The target was a cytochrome c5 family protein from Pseudomonadota.

Target sequence: MMRRLLLVPAVLLLAACQSEPPPAKPLTPEQSAALKPAGVRLAGLYEQACKSCHTVPDTGAPLTGDRTQWDARWAKGEAALLESTIRGLNGMPAGGQCFACSPDDYTALIRFMAGRD

Starting nanobody, numbered sequentially like the target: EVQLVESGGGLVQAGGSLRLSCAASGFTSGKPLSYWYRQAPGKEREWVAAININGFTFYADSVKGRFTISRDNSKNTVYLQMNSLKPEDTAVYYCNVHTGPNYWQSEDYWGQGTQVTVSS

Every structure, and every gain, loss or lack of change in binding, was computed rather than measured.

With the mutations K to D at position 31 and T to V at position 99, the nanobody was predicted to bind more readily. Neither position, in CDR1 and CDR3 respectively, held a steady contact before or after. Nearby, the binder's Y103 began to lie against target F99, while its N52 lost a hydrogen bond to that residue's backbone. Any benefit was probably indirect. This design became the parent.

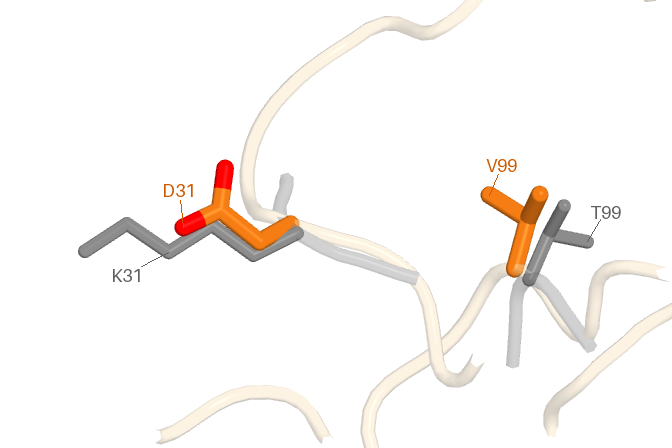
K to D at position 31 and T to V at position 99, with no target residue in range; close-ups show old side chains in gray, new ones in orange and target residues in blue. The close-ups each come from a single predicted structure, whose polar contacts are dashed; the text goes by what most predictions agree on, which may be fewer bonds.

Changing N to M at position 54, F to N at position 58, G to M at position 100 and W to Y at position 104 badly hurt predicted binding. No reliable complex emerged. In the parent's CDR2, N54 had hydrogen-bonded to the backbone of target A100, and F58 had covered target I86, P103 and Y106. A small polar amide would suit that hydrophobic patch poorly, although any of the mutations could have contributed. The parent was kept.

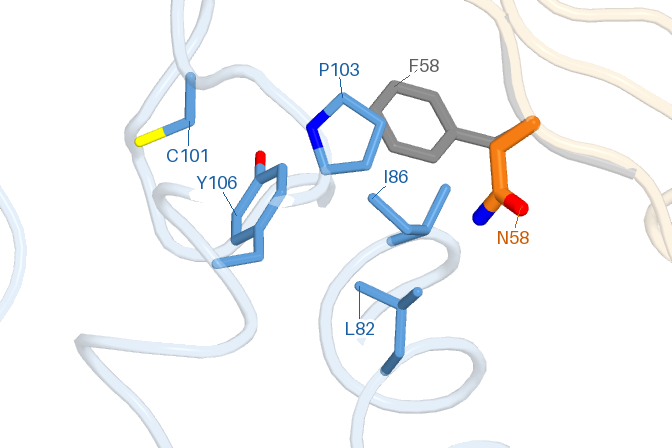
F to N at position 58, overlaid on the parent's pose near target I86, P103 and Y106.

Introducing L to M at position 33, N to W at position 52 and T to K at position 57 improved predicted binding. The binder settled into a shifted pose. N52 had touched target F99 and A100 and hydrogen-bonded to the C101 backbone. The larger W52 reached target I86, G95, F99 and Y106, with hydrogen bonds to Y106 and the C98 backbone. The binder's M33 kept the contact with target F99 and added A94, while K57 only grazed target P103.

Tryptophan combines a broad nonpolar face with a hydrogen-bond donor, which plausibly suited this site and offset the backbone hydrogen bonds lost by the binder's Y35 and I53. All three mutations were carried forward.

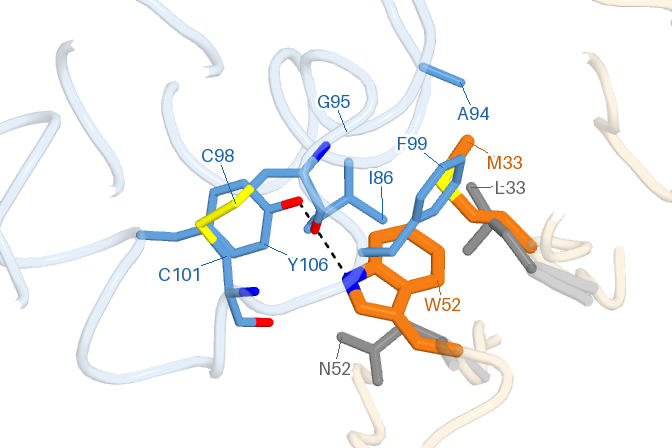
N to W at position 52 and L to M at position 33, among target I86, A94, C98, F99 and Y106.

For G to R at position 100 with Y to P at position 103, predicted binding fell far below the parent's. The binder's Y103 had rested on target P93 and hydrogen-bonded with G91 and Q97, but neither new residue made a lasting contact. The pose moved toward target E83 and R87, and the binder's D31 and M33 left target F99. Proline restricts the backbone and lacks an amide hydrogen, so it may have distorted CDR3. The pair was dropped.

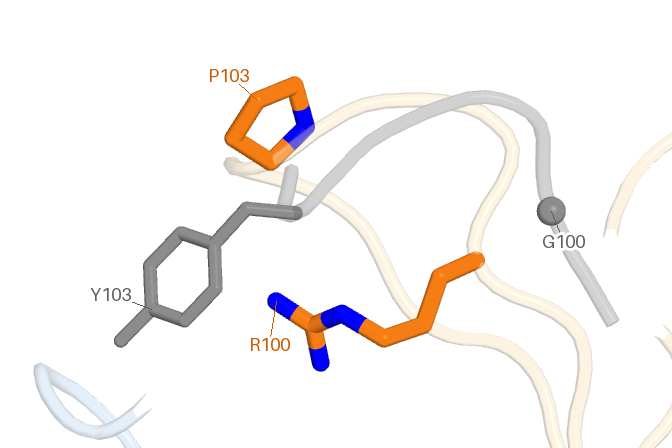
Y to P at position 103 and G to R at position 100, with the parent overlaid on the new pose and no target residue in range.

After P to Y at position 32, G to R at position 100 and W to G at position 104, the modelled interface was about as stable as before. The binder's R100 now lay against target F99 and its Y32 brushed the same ring, while its N102 and Y103 lost contacts with target Q97 and P93. Gains and losses may have cancelled. Arginine at position 100 could evidently be accommodated, which pointed to proline as the earlier problem. The parent stood.

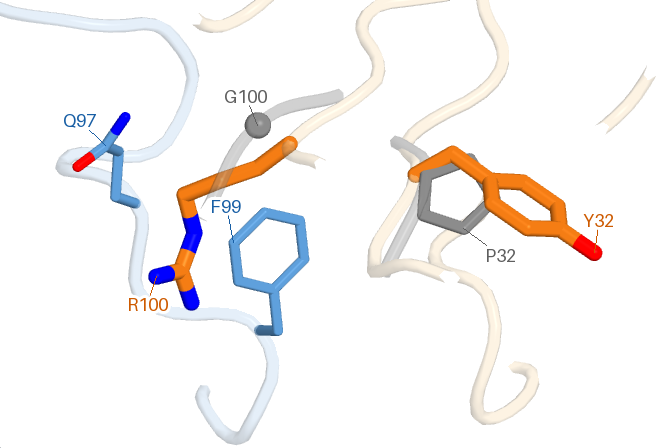
G to R at position 100 and P to Y at position 32, beside target Q97 and F99.

Predicted binding after Y to G at position 35, N to Y at position 54 and F to Q at position 56 deteriorated sharply. The binder had no dependable placement. Its Y35 had both packed against target I86 and hydrogen-bonded to that backbone, which a glycine could not reproduce. Its N54 had bonded to the target F99 backbone, and F56 had lain along target A100, C101 and S102. Losing two aromatic rings was a likely cause, and the design was set aside.

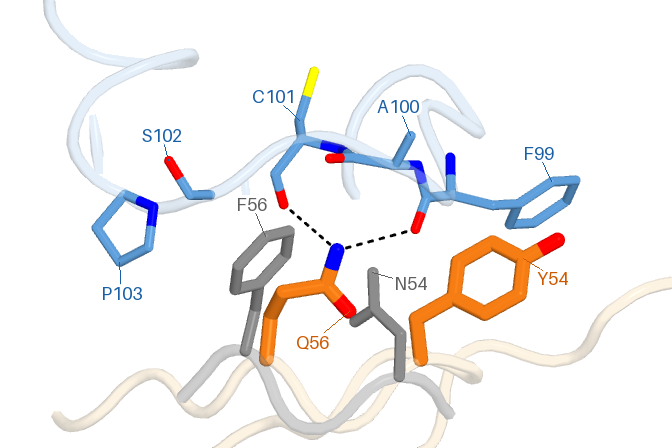
F to Q at position 56 and N to Y at position 54, along target F99 to P103.

Carrying K to R at position 57, F to L at position 58 and Y to V at position 103, the nanobody was expected to bind far less readily. No convincing complex formed. The exchange at position 57 preserved a peripheral charge, but the others removed the rings that had met target I86, S102, P103 and Y106 from CDR2, and P93 from CDR3. Leucine, though hydrophobic, may have lacked the breadth of the binder's F58. The parent was retained.

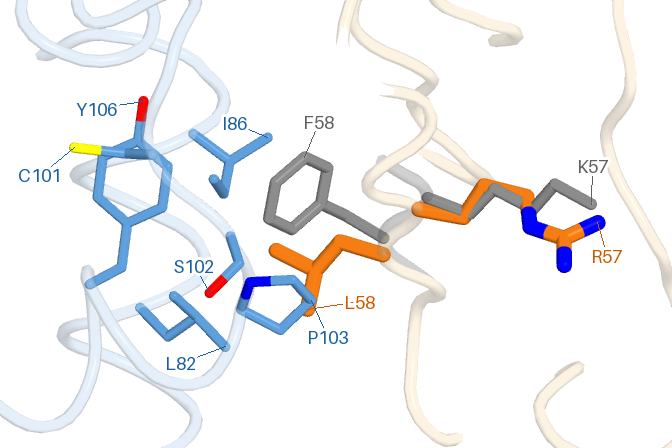
F to L at position 58 and K to R at position 57, overlaid on the parent's pose near target I86, P103 and Y106.

Changing P to Y at position 32, I to G at position 53, F to Y at position 56 and G to R at position 100 helped predicted binding. The binder's Y56 kept the contacts with target A100, C101 and S102 and extended to P103. Its R100 met target Q97 and F99, Y32 again grazed F99, and position 53 stayed out of contact.

The mutations at positions 32 and 100 had already appeared in a neutral design, so the difference probably lay in the CDR2 mutations or in keeping the binder's W104. This design became the parent.

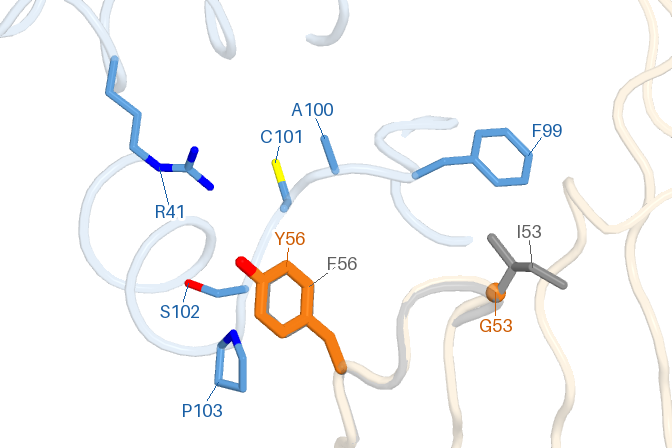
F to Y at position 56 and I to G at position 53, near target R41 and F99 to P103.

Introducing W to I at position 52, R to S at position 100, Y to L at position 103 and Q to L at position 105 brought a steep decline in predicted binding. The binder's I52 kept none of the tryptophan's packing or its hydrogen bonds to target C98, C101 and Y106, and S100 no longer reached target Q97 or F99. The pose shifted toward target E83 and R87. A new contact between binder L103 and target P93 apparently could not compensate, and the mutations were discarded.

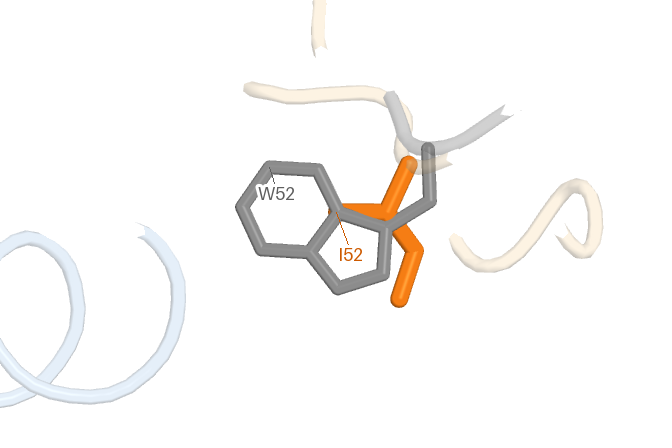
W to I at position 52, with the parent overlaid on the new pose and no target residue in range.

For A to N at position 50 with N to R at position 54, predicted binding was far weaker than the parent's. The complex could not be modelled with confidence. The binder's A50 had sat just within reach of target I86, where a larger polar group may have been hard to fit. Arginine also replaced the short amide at position 54, which had bonded to the target F99 backbone, with a long charged chain. Neither mutation was kept.

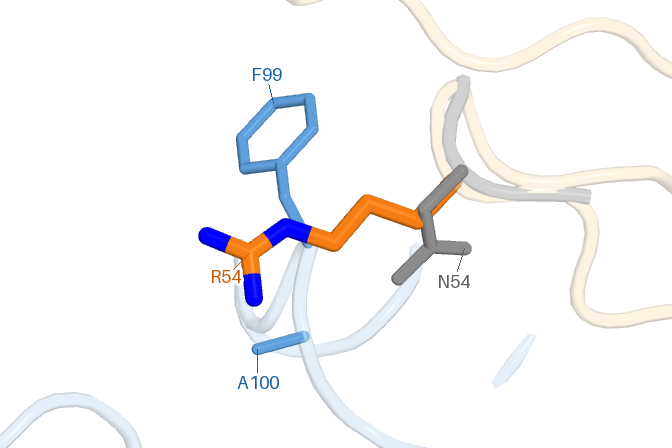
N to R at position 54, overlaid on the parent's pose beside target F99 and A100.

After G to P at position 30, W to G at position 104 and Q to G at position 105, the modelled interface was plausibly more stable. None of these positions steadily touched the target, before or after. Elsewhere, the binder's M33 gained target C98 and its P101 gained target Q97, while N54 lost its hydrogen bond to the target F99 backbone. Altered flexibility may have let CDR1 and CDR3 settle more closely. This design became the parent.

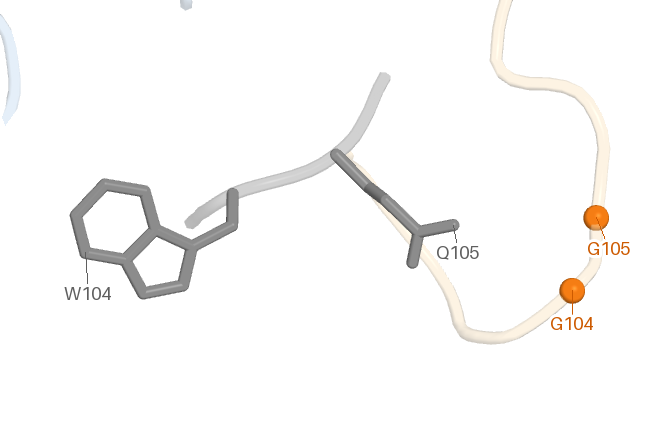
Q to G at position 105 and W to G at position 104, with the parent overlaid on the new pose and no target residue in range.

Predicted binding after A to W at position 50, F to M at position 58, R to V at position 100 and P to H at position 101 deteriorated greatly. No trustworthy pose remained. Tryptophan may have crowded target I86, while flexible methionine replaced the ring that had covered it. The CDR3 residues that had met target F99 and Q97 were also replaced, so the cause could not be narrowed down. The parent stayed.

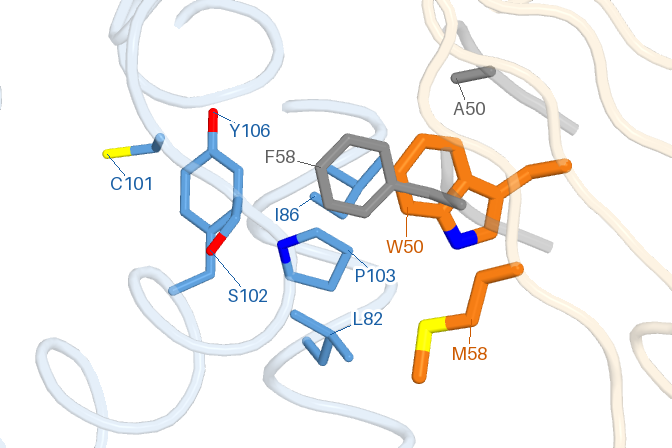
F to M at position 58 and A to W at position 50, near target I86, P103 and Y106.

With N to I at position 54 and Y to P at position 56, the nanobody was predicted to bind much less readily. The binder's I54 lost the light contact with target F99 and A100. Its P56 still touched target C101 and S102 but no longer A100 or P103, and its M33 and W52 both lost target G95. Proline probably covered too little surface and may have bent CDR2. The design was not taken further.

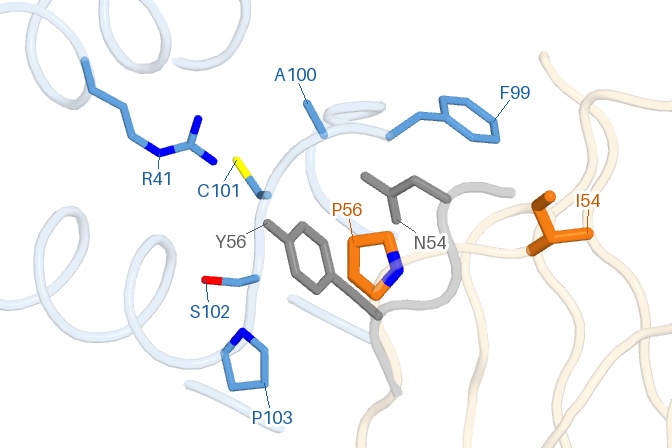
Y to P at position 56 and N to I at position 54, near target R41 and F99 to P103.

Changing W to V at position 52, Y to L at position 56 and F to I at position 58 severely hurt predicted binding. The binder found no well-defined pose. These CDR2 rings had together spanned target I86, G95, F99 to P103, and Y106. Their smaller replacements were all hydrophobic, suggesting that hydrophobicity alone was insufficient without flat, broad side chains. The parent was unchanged.

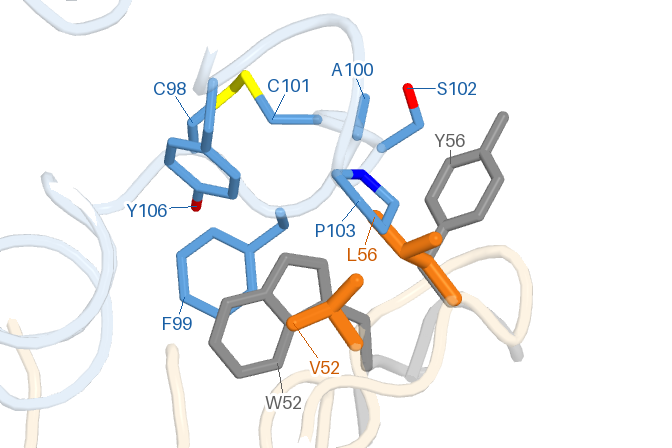
W to V at position 52 and Y to L at position 56, overlaid on the parent's pose near target C98 to P103 and Y106.

Introducing D to N at position 31 and P to S at position 101 led to a decline in predicted binding. The binder's N31 skimmed target F99 just as aspartate had, but S101 lost the proline's contact with target Q97, and M33 lost target C98. The binder's N54 regained its backbone hydrogen bond without rescuing the design. A looser CDR3 was one possible explanation, although the lost charge could also have mattered. The parent was kept.

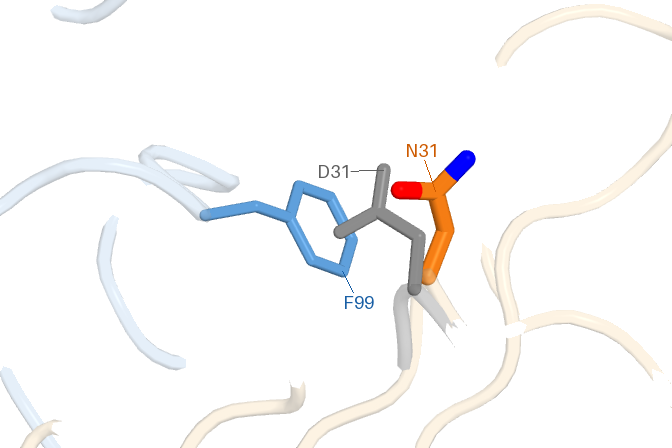
D to N at position 31, beside target F99.

For Y to I at position 32, Y to S at position 35, N to W at position 54 and Y to V at position 56, predicted binding dropped far below the parent's. No credible complex was obtained. The binder's Y32 and N54 had made only glancing contacts. Serine at position 35 kept a hydroxyl but was probably too short to reach target I86, and valine was unlikely to span target A100 to P103 as Y56 had. The mutations were rejected.

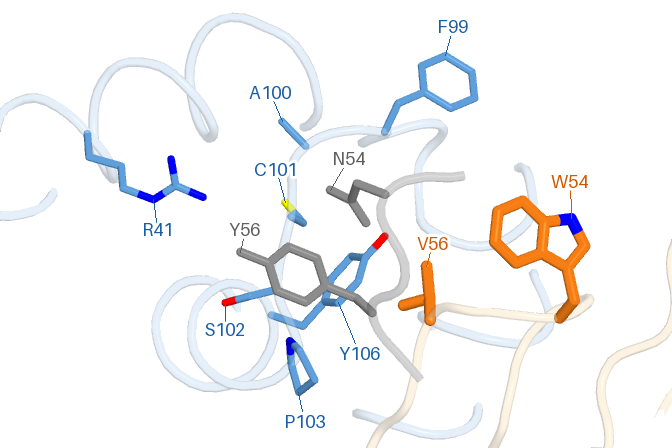
Y to V at position 56 and N to W at position 54, near target F99 to P103 and Y106.

After K to R at position 57, F to L at position 58 and V to A at position 99, the predicted interface was far less stable. The binder's placement was again uncertain. Its K57 and V99 had only grazed target P103 and F99, respectively, whereas F58 had been extensively packed. The same pair at positions 57 and 58 had fared poorly with a different third mutation, strengthening the suspicion that the ring mattered. The parent remained.

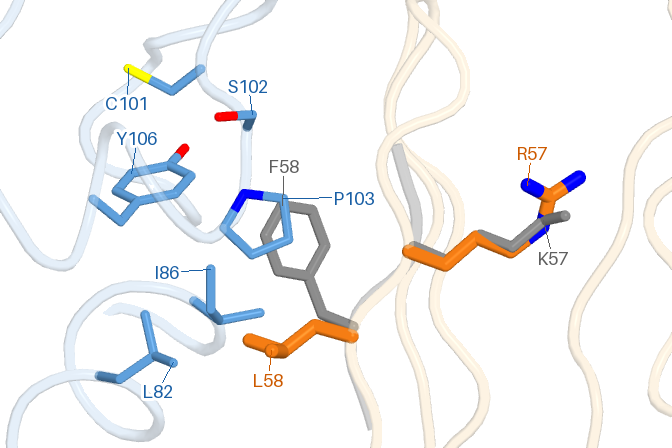
F to L at position 58 and K to R at position 57, overlaid on the parent's pose near target I86, S102, P103 and Y106.

The best design overall was the one that added P30, G104 and G105. It had a confidently modelled interface and was predicted to bind far better than the starting nanobody.

Its sequence was: EVQLVESGGGLVQAGGSLRLSCAASGFTSPDYMSYWYRQAPGKEREWVAAIWGNGYKFYADSVKGRFTISRDNSKNTVYLQMNSLKPEDTAVYYCNVHVRPNYGGSEDYWGQGTQVTVSS

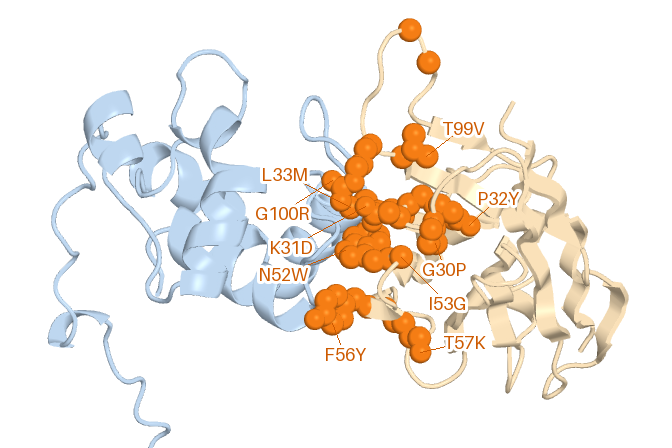
The whole final complex, with the target in pale blue, the binder in pale orange and side chains that differ from the start as orange spheres.

The predictions favored a binder that laid aromatic side chains across target I86, P103, Y106 and the loop from A94 to S102. In CDR2, this meant W52 for packing and for hydrogen bonds to the target C98 and C101 backbone, Y or F at position 56 along target A100 to P103, and F58 over target I86 and Y106. The binder's Y35 supplied packing and a backbone hydrogen bond at target I86, and framework W47 covered target E83, I86 and R87. Around the target loop, the favored residues were a flexible, nonpolar M33 against G95 and Q97 to F99, H98 against A94, a long R100 against F99 and a compact P101 against Q97.

The predictions disfavored designs that replaced the rings at binder positions 35, 52, 56 or 58 with non-aromatic residues, enlarged A50, exchanged N54 for something bulkier or put proline at position 103. Because mutations always came in groups, these preferences remained inferences, best supported where the same kind of substitution recurred.